# Recognizing a Bacillales sporulation protein with an antibody Fv

The site on this Bacillales sporulation protein poses a problem of mixed chemistry. Its helices present amides and charges beside hydrophobic side chains, and it takes in the leucine-leucine-tyrosine end of the chain shown. A binder must cover the nonpolar surface without leaving polar groups buried and unpaired.

Target sequence: MDKTLGYLREILSNYNDGHNEGRQIYHKLSEGNFTSEGDFVRHLNQKEINFLNKILPNEINYAKEEQDEKRAHELNEVFELLY

Starting Fv: VH: EVQLQQPGPVLVKPGPSVKISCKASGFTFTDYFMHWVKQSHGKSLEWIGLVITVNGLAYYNQQFKGKATLTVDTSSSTAYMDLNSLTSEDSAVYYCTRSDNNNGLFGVWGTGTTVTVSS VL: QIVLTQSPALMAASPGEKVTITCSVSSSTKIDYLHWYQQKSETSPKPWIYGTSNLASGVPVRFSGSGSGTSYSLTISSMEAEDAATYYCQQRDGKLLTFGGGTKLEIK

Here is the predicted structure of the unmutated complex.
Amino acid sequence: MDKTLGYLREILSNYNDGHNEGRQIYHKLSEGNFTSEGDFVRHLNQKEINFLNKILPNEINYAKEEQDEKRAHELNEVFELLY
Amino acid sequence: EVQLQQPGPVLVKPGPSVKISCKASGFTFTDYFMHWVKQSHGKSLEWIGLVITVNGLAYYNQQFKGKATLTVDTSSSTAYMDLNSLTSEDSAVYYCTRSDNNNGLFGVWGTGTTVTVSS
Amino acid sequence: QIVLTQSPALMAASPGEKVTITCSVSSSTKIDYLHWYQQKSETSPKPWIYGTSNLASGVPVRFSGSGSGTSYSLTISSMEAEDAATYYCQQRDGKLLTFGGGTKLEIK
């Protein structure tokens, strides 16, 4: 699994309960063989993209507040590819 | 029918601010980013910024930071742009537009609002 | 920040003539999508070509788009009077979007 997508899957484990899109994206990451973050993003539907746009700003900020600069950077790499 | 409705022409004096609305209809407002574009003298298009409608976060072209403030009211499906400290350089047509989530295409454009700043 | 340079800024073509408009990008991006918009006087821009080569709904088949990396073009195989307009290319780098300066196409 791509390193960046590994960070994304880790945070999505916190959204499996009560979040249909979180479970769907987690499933795609776990079973997919994506060659890049761009490849992964192209396989998301509109609701999944909206969900990531909603949660990633908060997750990136939390990583920065914990001084986890690597996690913040890798999550931001995904966020910058979303519309 | 998918639409973005903006007000008609606005004539203002230098110095104060103006707030332009963009009323969305025919689609789920919170499913899309809303963008604003400036067109000076009917020629060049300049991207001002975007707002993420689900949470209200805005991202700006550096040239417009401090000049423009982008907000949304999800209860009325309306995006707003506030231009402050008006000068003649702010005279232009301003569009709101909706981008597609997959490729960033501006598929739906507002009707445009002409702002004229004159002394 | 990427810069899009369109060429030419202004041109004219006779009916039936082949037209090519270019858009040069200062550097490649992670997302390799370039879009084209058509704008006629006193109207909003319209989506025209998206994802480099896909025609938007209602666009005549005489239009085509091509390119990759830093060089892109819009081509009209046979100019018609209704094609007179200004054409803009657009791309993004992350969340930041950029338009080209536009190409005004006139009918002779």

All structures and outcomes here are computed, and no affinity has been measured. Each candidate is compared with the template, the best design up to that point. Binder residues are marked VH or VL and numbered sequentially along each chain, not by an antibody convention.

## 1. VH V54I and VL Y33E

The variant with VH V54I and VL Y33E has higher predicted affinity than the starting Fv. In CDR-H2, valine only grazes target K54, whereas the longer isoleucine packs against target N50 and K54. In CDR-L1, glutamate replaces a weakly engaged tyrosine, lying along target R42 and forming a salt bridge with it. Either gain could outweigh the hydrogen bonds lost at VH D31 and VL R92. This candidate becomes the template.

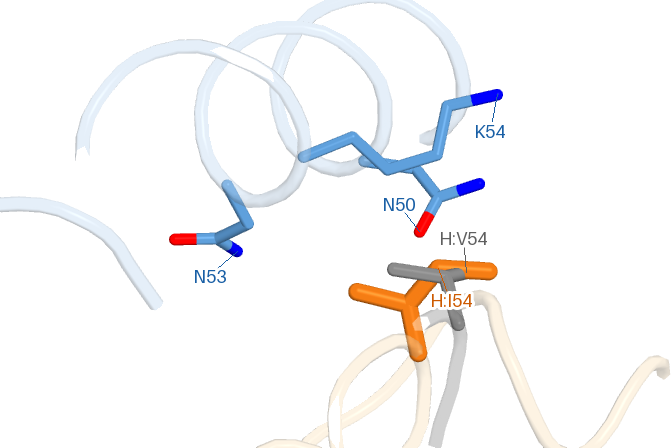
VH V54I beside target N50, N53 and K54, with the old side chain gray, the new one orange and target residues blue. Throughout, dashed lines are the polar contacts of just the one model drawn; the text goes by what most predictions agree on, which may be fewer bonds.

## 2. VH Y59R and S99G

After VH Y59R and S99G, predicted affinity is much lower, and no reliable pose emerges. In the template, VH Y59 brushes target F79 and E80, while VH S99 in CDR-H3 rests against target Y83. Glycine removes that side chain and may loosen the loop; arginine may suit the neighboring phenyl ring poorly. The template stays.

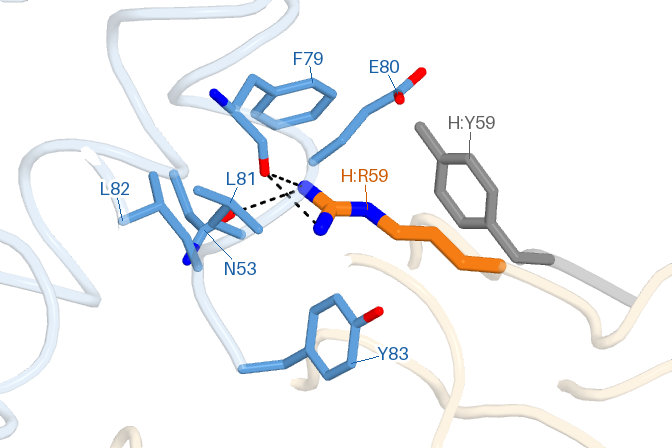
VH Y59R with target N53 and F79 through Y83.

## 3. VH I54H, VL K30N and VL E33N

Combining VH I54H with VL K30N and E33N is predicted to be strongly unfavorable, leaving the pose uncertain. Neutral asparagines cannot reproduce the salt bridges from VL K30 to target E77 and from VL E33 to target R42. Histidine also replaces the aliphatic packing on target N50 and K54. Any of these changes could matter, and none is kept.

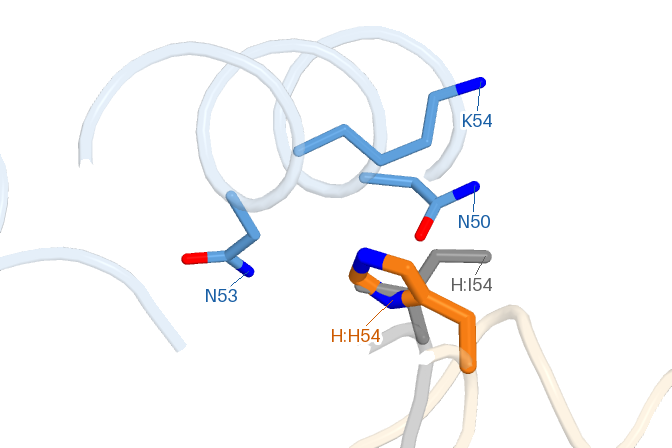
VH I54H laid onto the template pose, near target N50, N53 and K54.

## 4. VH L57T, VH D100E and VL K30S

The candidate carrying VH L57T, VH D100E and VL K30S has lower predicted affinity than the template. Threonine loses the leucine's packing on target P57, and VH E100 finds no steady partner. VL S30 makes a backbone hydrogen bond to target R42 but gives up the lysine's contacts with target E77 and L81.

VL E33 also loses its salt bridge and VL I31 its packing, although VH N102 reaches target I49. The shortened side chains probably leave too little in contact, and the template stands.

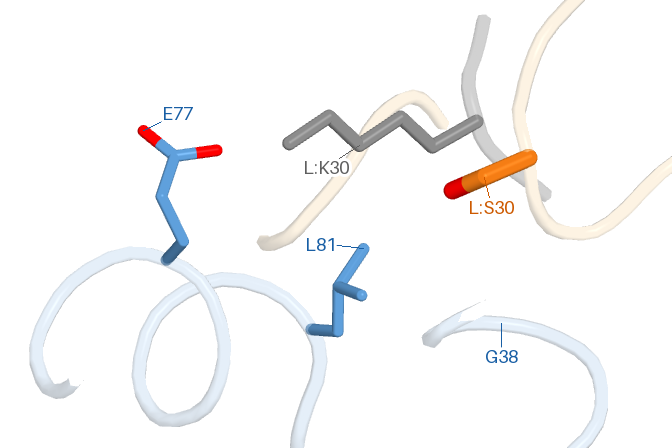
VL K30S with target G38, E77 and L81.

## 5. VH T30S and N101D

After VH T30S and N101D, modelled affinity falls sharply and the complex has no dependable pose. VH T30 is only marginally in contact with target N50. VH N101, however, packs on target Q46 and I49 and hydrogen-bonds to the target Y83 backbone. Aspartate has a similar shape but trades a hydrogen-bond donor for a negative charge, making it the likelier cause. Both are discarded.

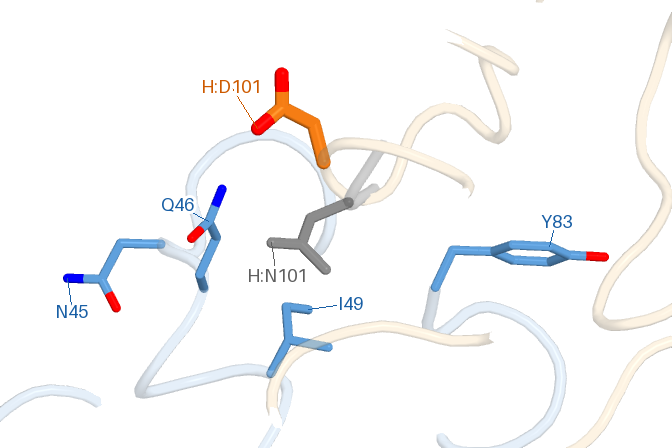
VH N101D on the template pose, with target N45, Q46, I49 and Y83.

## 6. VH N102G, VL R92N and VL K95Y

VH N102G with VL R92N and K95Y is computed to be highly unfavorable, with no credible pose. In the template, VH N102 bonds to the backbone of target R42 and L44. In CDR-L3, VL R92 bonds to the backbone of target L81, and VL K95 to that of target F79 and L82.

Long basic side chains suit such sites because their tips donate to carbonyls while their stems pack. The replacements probably dismantle this network, and the template is retained.

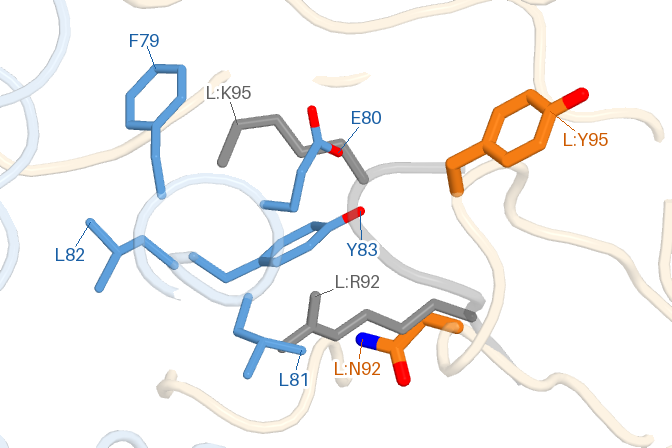
VL K95Y and R92N on the template pose, beside target F79 through Y83.

## 7. VH N101Q, VH G104A and VL I31Y

The variant with VH N101Q, VH G104A and VL I31Y shows higher predicted affinity than the template. Glutamine keeps a neutral amide and hydrogen-bonds to target Q46, relinquishing target I49 and Y83. Alanine adds a methyl group that packs on target Y83, which glycine hardly reaches. The tyrosine spreads across target G38, R42 and L81, where isoleucine packs only on L81 and bonds to R42 through its backbone.

Added packing plausibly offsets small losses at VH N102 and VL E33. All three substitutions enter the template.

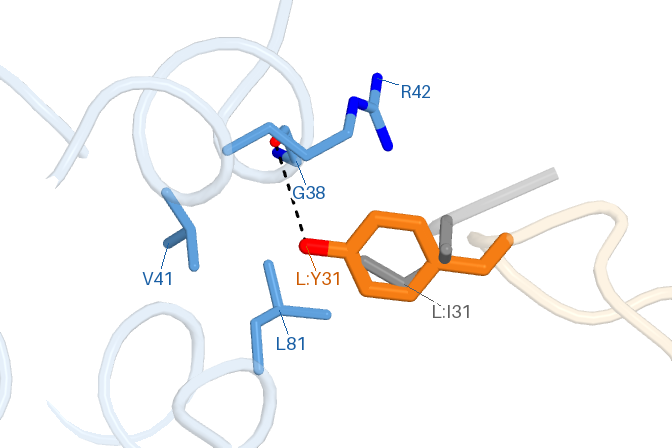
VL I31Y with target G38, V41, R42 and L81.

## 8. VH F33L, VH L50V and VL Y31H

After VH F33L, VH L50V and VL Y31H, expected affinity is far lower. Each side chain shrinks. VH L33 keeps target Y83 but loses L82, VH V50 remains barely engaged, and VL H31 holds only target L81.

VH T30 gains a hydrogen bond, but VH Q101, VH N102 and VL R92 lose bonds to target Q46, Y83 and E80, respectively. The cost seems distributed across the interface, and the template is unchanged.

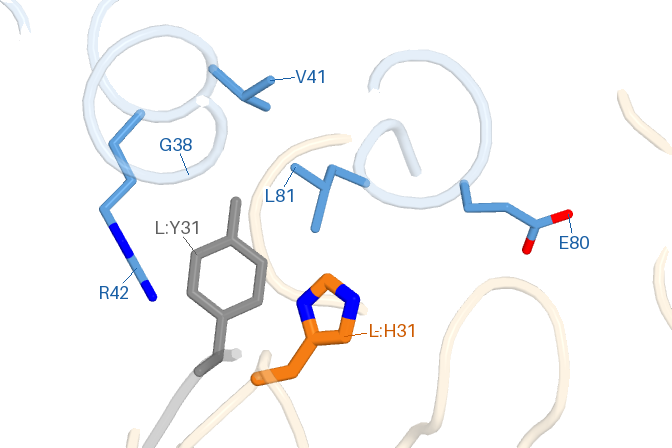
VL Y31H with target G38, V41, R42, E80 and L81.

## 9. VH D31S and VL Y31E

VH D31S together with VL Y31E is predicted to be unfavorable for binding. Neither new residue holds a steady contact. Serine gives up the aspartate's hydrogen bonds to target Q46 and N50, and glutamate fails to replace the tyrosine's broad packing, despite the opposite charge of target R42.

VH Q101 picks up contacts, including target N50, but VL K30 loses its salt bridge and VL K95 loosens. The candidate is set aside.

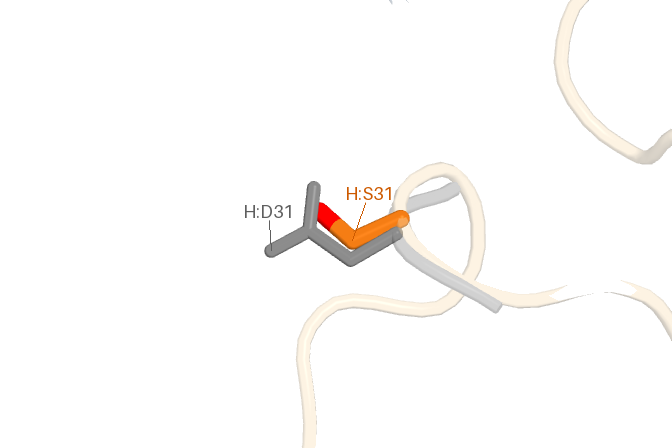
VH D31S, with the old binder laid onto the new pose and no target residue close enough to draw.

## 10. VH A104V and VL L97E

The candidate with VH A104V and VL L97E falls far below the template in predicted affinity and lacks a convincing pose. Both original residues pack on target Y83. Branched valine may crowd the ring, while glutamate may bury a charge where leucine offers a nonpolar surface. Neither is adopted.

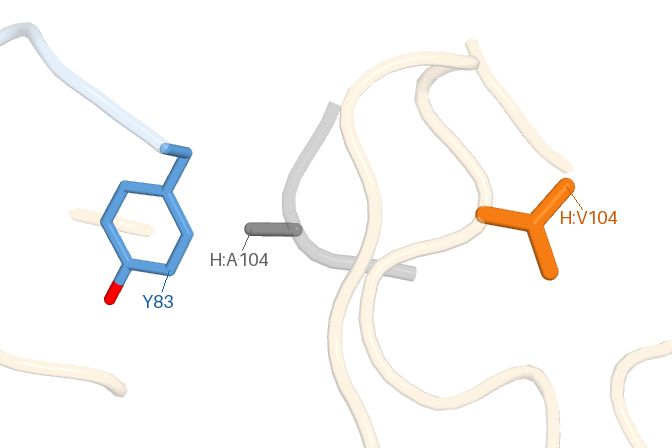
VH A104V on the template pose, beside target Y83.

## 11. VH I52V and S99Y

After VH I52V and S99Y, computed affinity drops steeply, and the pose is unresolved. VH I52 spans target N53 and F79, a reach that valine may lack. Tyrosine puts a large ring where the small VH S99 meets target Y83, so a clash is also plausible. The template remains.

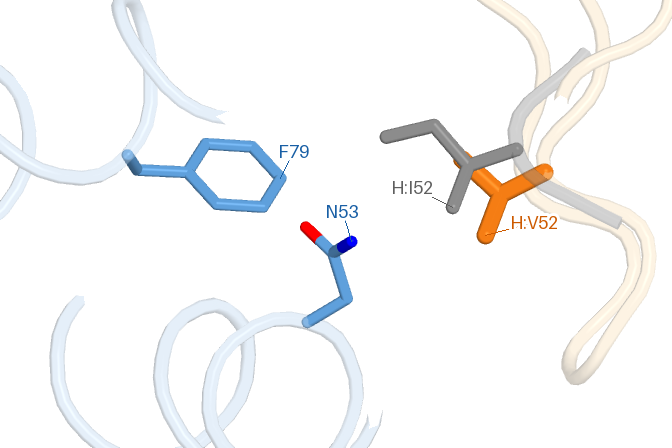
VH I52V on the template pose, with target N53 and F79.

## 12. VH F33N

On this template, VH F33N alone is predicted to be strongly unfavorable. The CDR-H1 phenylalanine packs on target L82 and Y83. Asparagine keeps contact with Y83 and bonds to its backbone, but loses L82. Meanwhile, the backbone hydrogen bond between VH N102 and target Y83 disappears. The new bond apparently fails to repay these losses, so the template is kept.

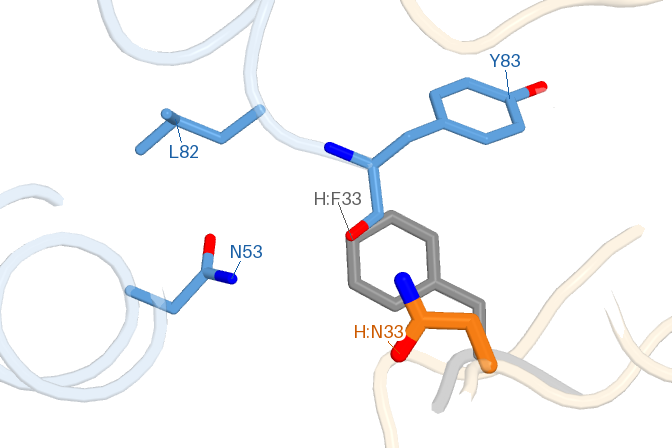
VH F33N with target N53, L82 and Y83.

## 13. VH T30V, VH S99R and VL G94D

The variant bearing VH T30V, VH S99R and VL G94D has much lower predicted affinity than the template, with no trustworthy pose. VH T30 has little contact to lose. Arginine may overfill the serine's place against target Y83, and aspartate brings a like charge near target E80, which VL G94 skims. All three are dropped.

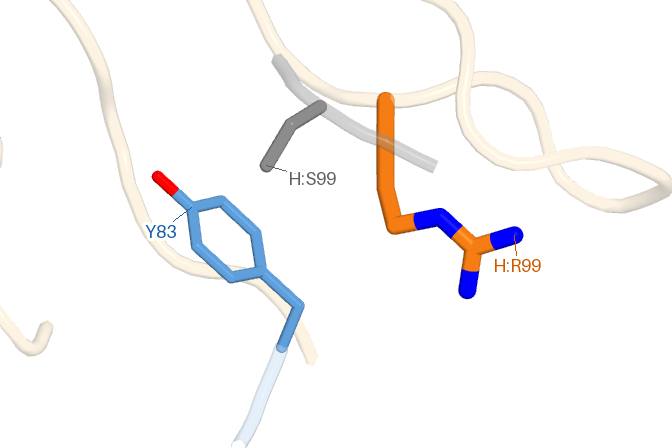
VH S99R on the template pose, beside target Y83.

## 14. VH D31E, H35Y and Y59N

After VH D31E, H35Y and Y59N, predicted affinity is far lower and no pose is well supported. Glutamate keeps the charge but may overshoot the hydrogen-bond geometry at target Q46 and N50. Tyrosine enlarges a residue already packed on target Y83, and asparagine removes the ring lying against target F79. Their effects cannot be separated, and the template holds.

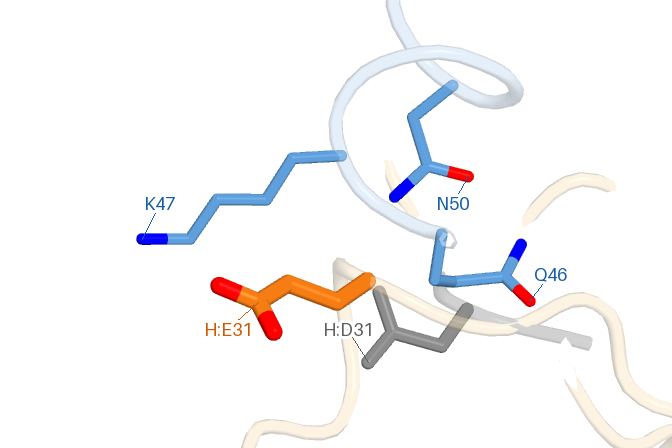
VH D31E with target Q46, K47 and N50.

## 15. VH Y59N, VH A104Y and VL Y31R

VH Y59N, VH A104Y and VL Y31R together are modelled as very unfavorable, without a secure pose. Target F79 again loses an aromatic partner, and a bulky ring replaces the methyl against target Y83. Arginine also introduces positive charge where VL Y31 lies on target R42, inviting repulsion. None is carried forward.

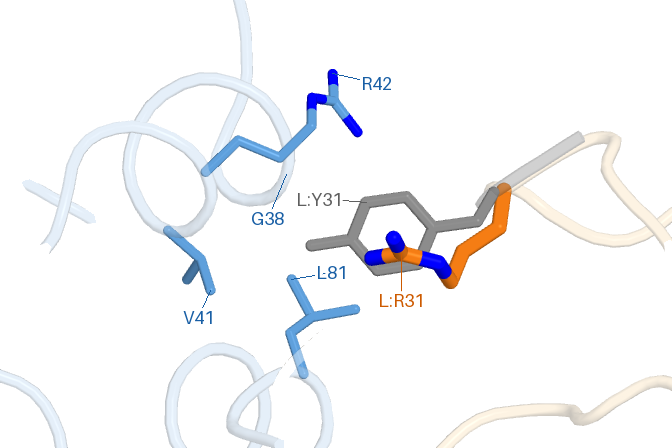
VL Y31R on the template pose, with target G38, V41, R42 and L81.

## 16. VH D100E, VH N103S and VL T29S

The candidate with VH D100E, VH N103S and VL T29S has higher predicted affinity than the template. None of the original residues contacts the target steadily, and among the replacements only VH S103 even grazes it, at Y83. VL K95 loses its packing on target E80. The contacts do not explain the gain, which might reflect altered loop conformation. This becomes the template.

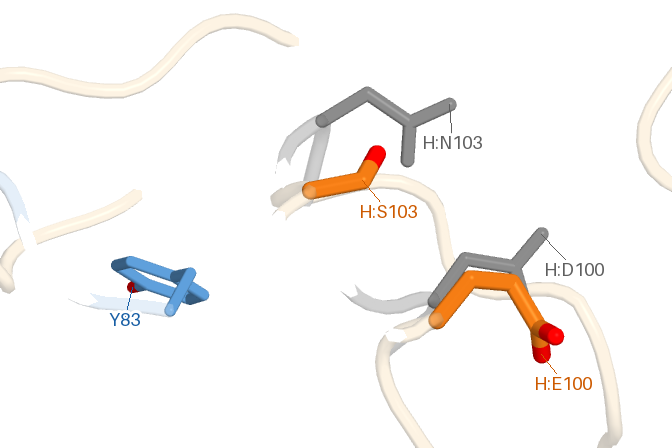
VH N103S and D100E near target Y83.

## 17. VH F33N

After VH F33N on the updated template, predicted affinity is higher. Asparagine gives up the packing on target L82 and scarcely touches Y83. VL K95 regains target E80, while VH Q101 loses its hydrogen bond to target Q46.

Unlike in candidate 12, the backbone bond between VH N102 and target Y83 survives. The substitutions from candidate 16 may let the loops accommodate asparagine differently, though the contacts give only a partial account. VH F33N is kept.

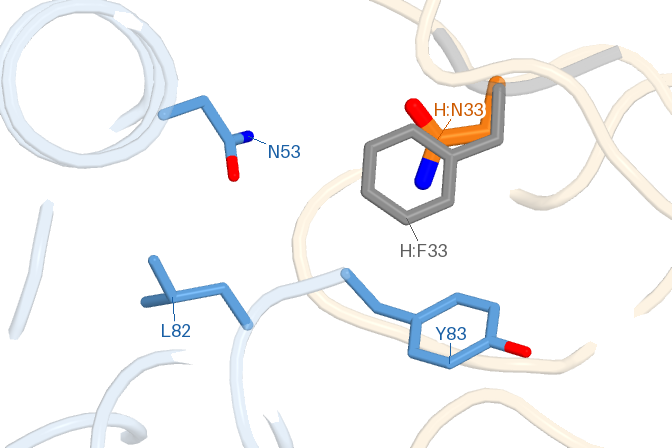
VH F33N in the updated template, with target N53, L82 and Y83.

## What the target asks of a binder

Candidate 17 is the best design, with a confidently modelled interface and far higher predicted affinity than the start. It carries VH F33N, V54I, D100E, N101Q, N103S and G104A, with VL T29S, I31Y and Y33E.

Final Fv: VH: EVQLQQPGPVLVKPGPSVKISCKASGFTFTDYNMHWVKQSHGKSLEWIGLVITINGLAYYNQQFKGKATLTVDTSSSTAYMDLNSLTSEDSAVYYCTRSEQNSALFGVWGTGTTVTVSS VL: QIVLTQSPALMAASPGEKVTITCSVSSSSKYDELHWYQQKSETSPKPWIYGTSNLASGVPVRFSGSGSGTSYSLTISSMEAEDAATYYCQQRDGKLLTFGGGTKLEIK

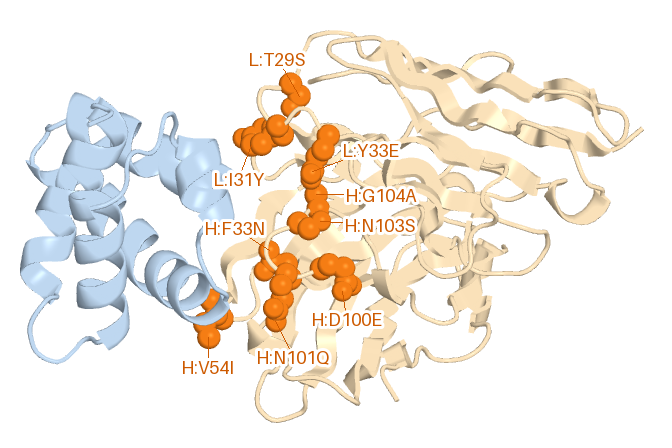
The final complex, with the target pale blue, the binder pale orange and side chains that differ from the start as orange spheres.

The predictions favor a close fit around target F79 through Y83. VL R92 and K95 supply long donors to its backbone, VH N102 adds a backbone hydrogen bond, and VH H35 and A104 pack against the terminal tyrosine. VH I52 and Y59 offer target F79 aliphatic and aromatic surfaces.

Along the helices, the models favor aliphatic VH I54 over target N50, N53 and K54, and VH L57 on target P57. Target Q46 and N50 take the short carboxylate of VH D31, with neutral VH Q101 alongside. Target E77 pairs with basic VL K30, and target L81 with aromatic VL Y31. VL E33 arrives with a salt bridge to target R42, although this is not among the final contacts.

The predictions argue against bulk at VH 99 and 104, negative charge at VH 101 or VL 97, and removal of the basic VL side chains. These warnings come from combined substitutions, so individual blame is uncertain. Only VH F33N is tested alone, and its predicted effect reverses between templates: that position has to be judged together with the surrounding loops.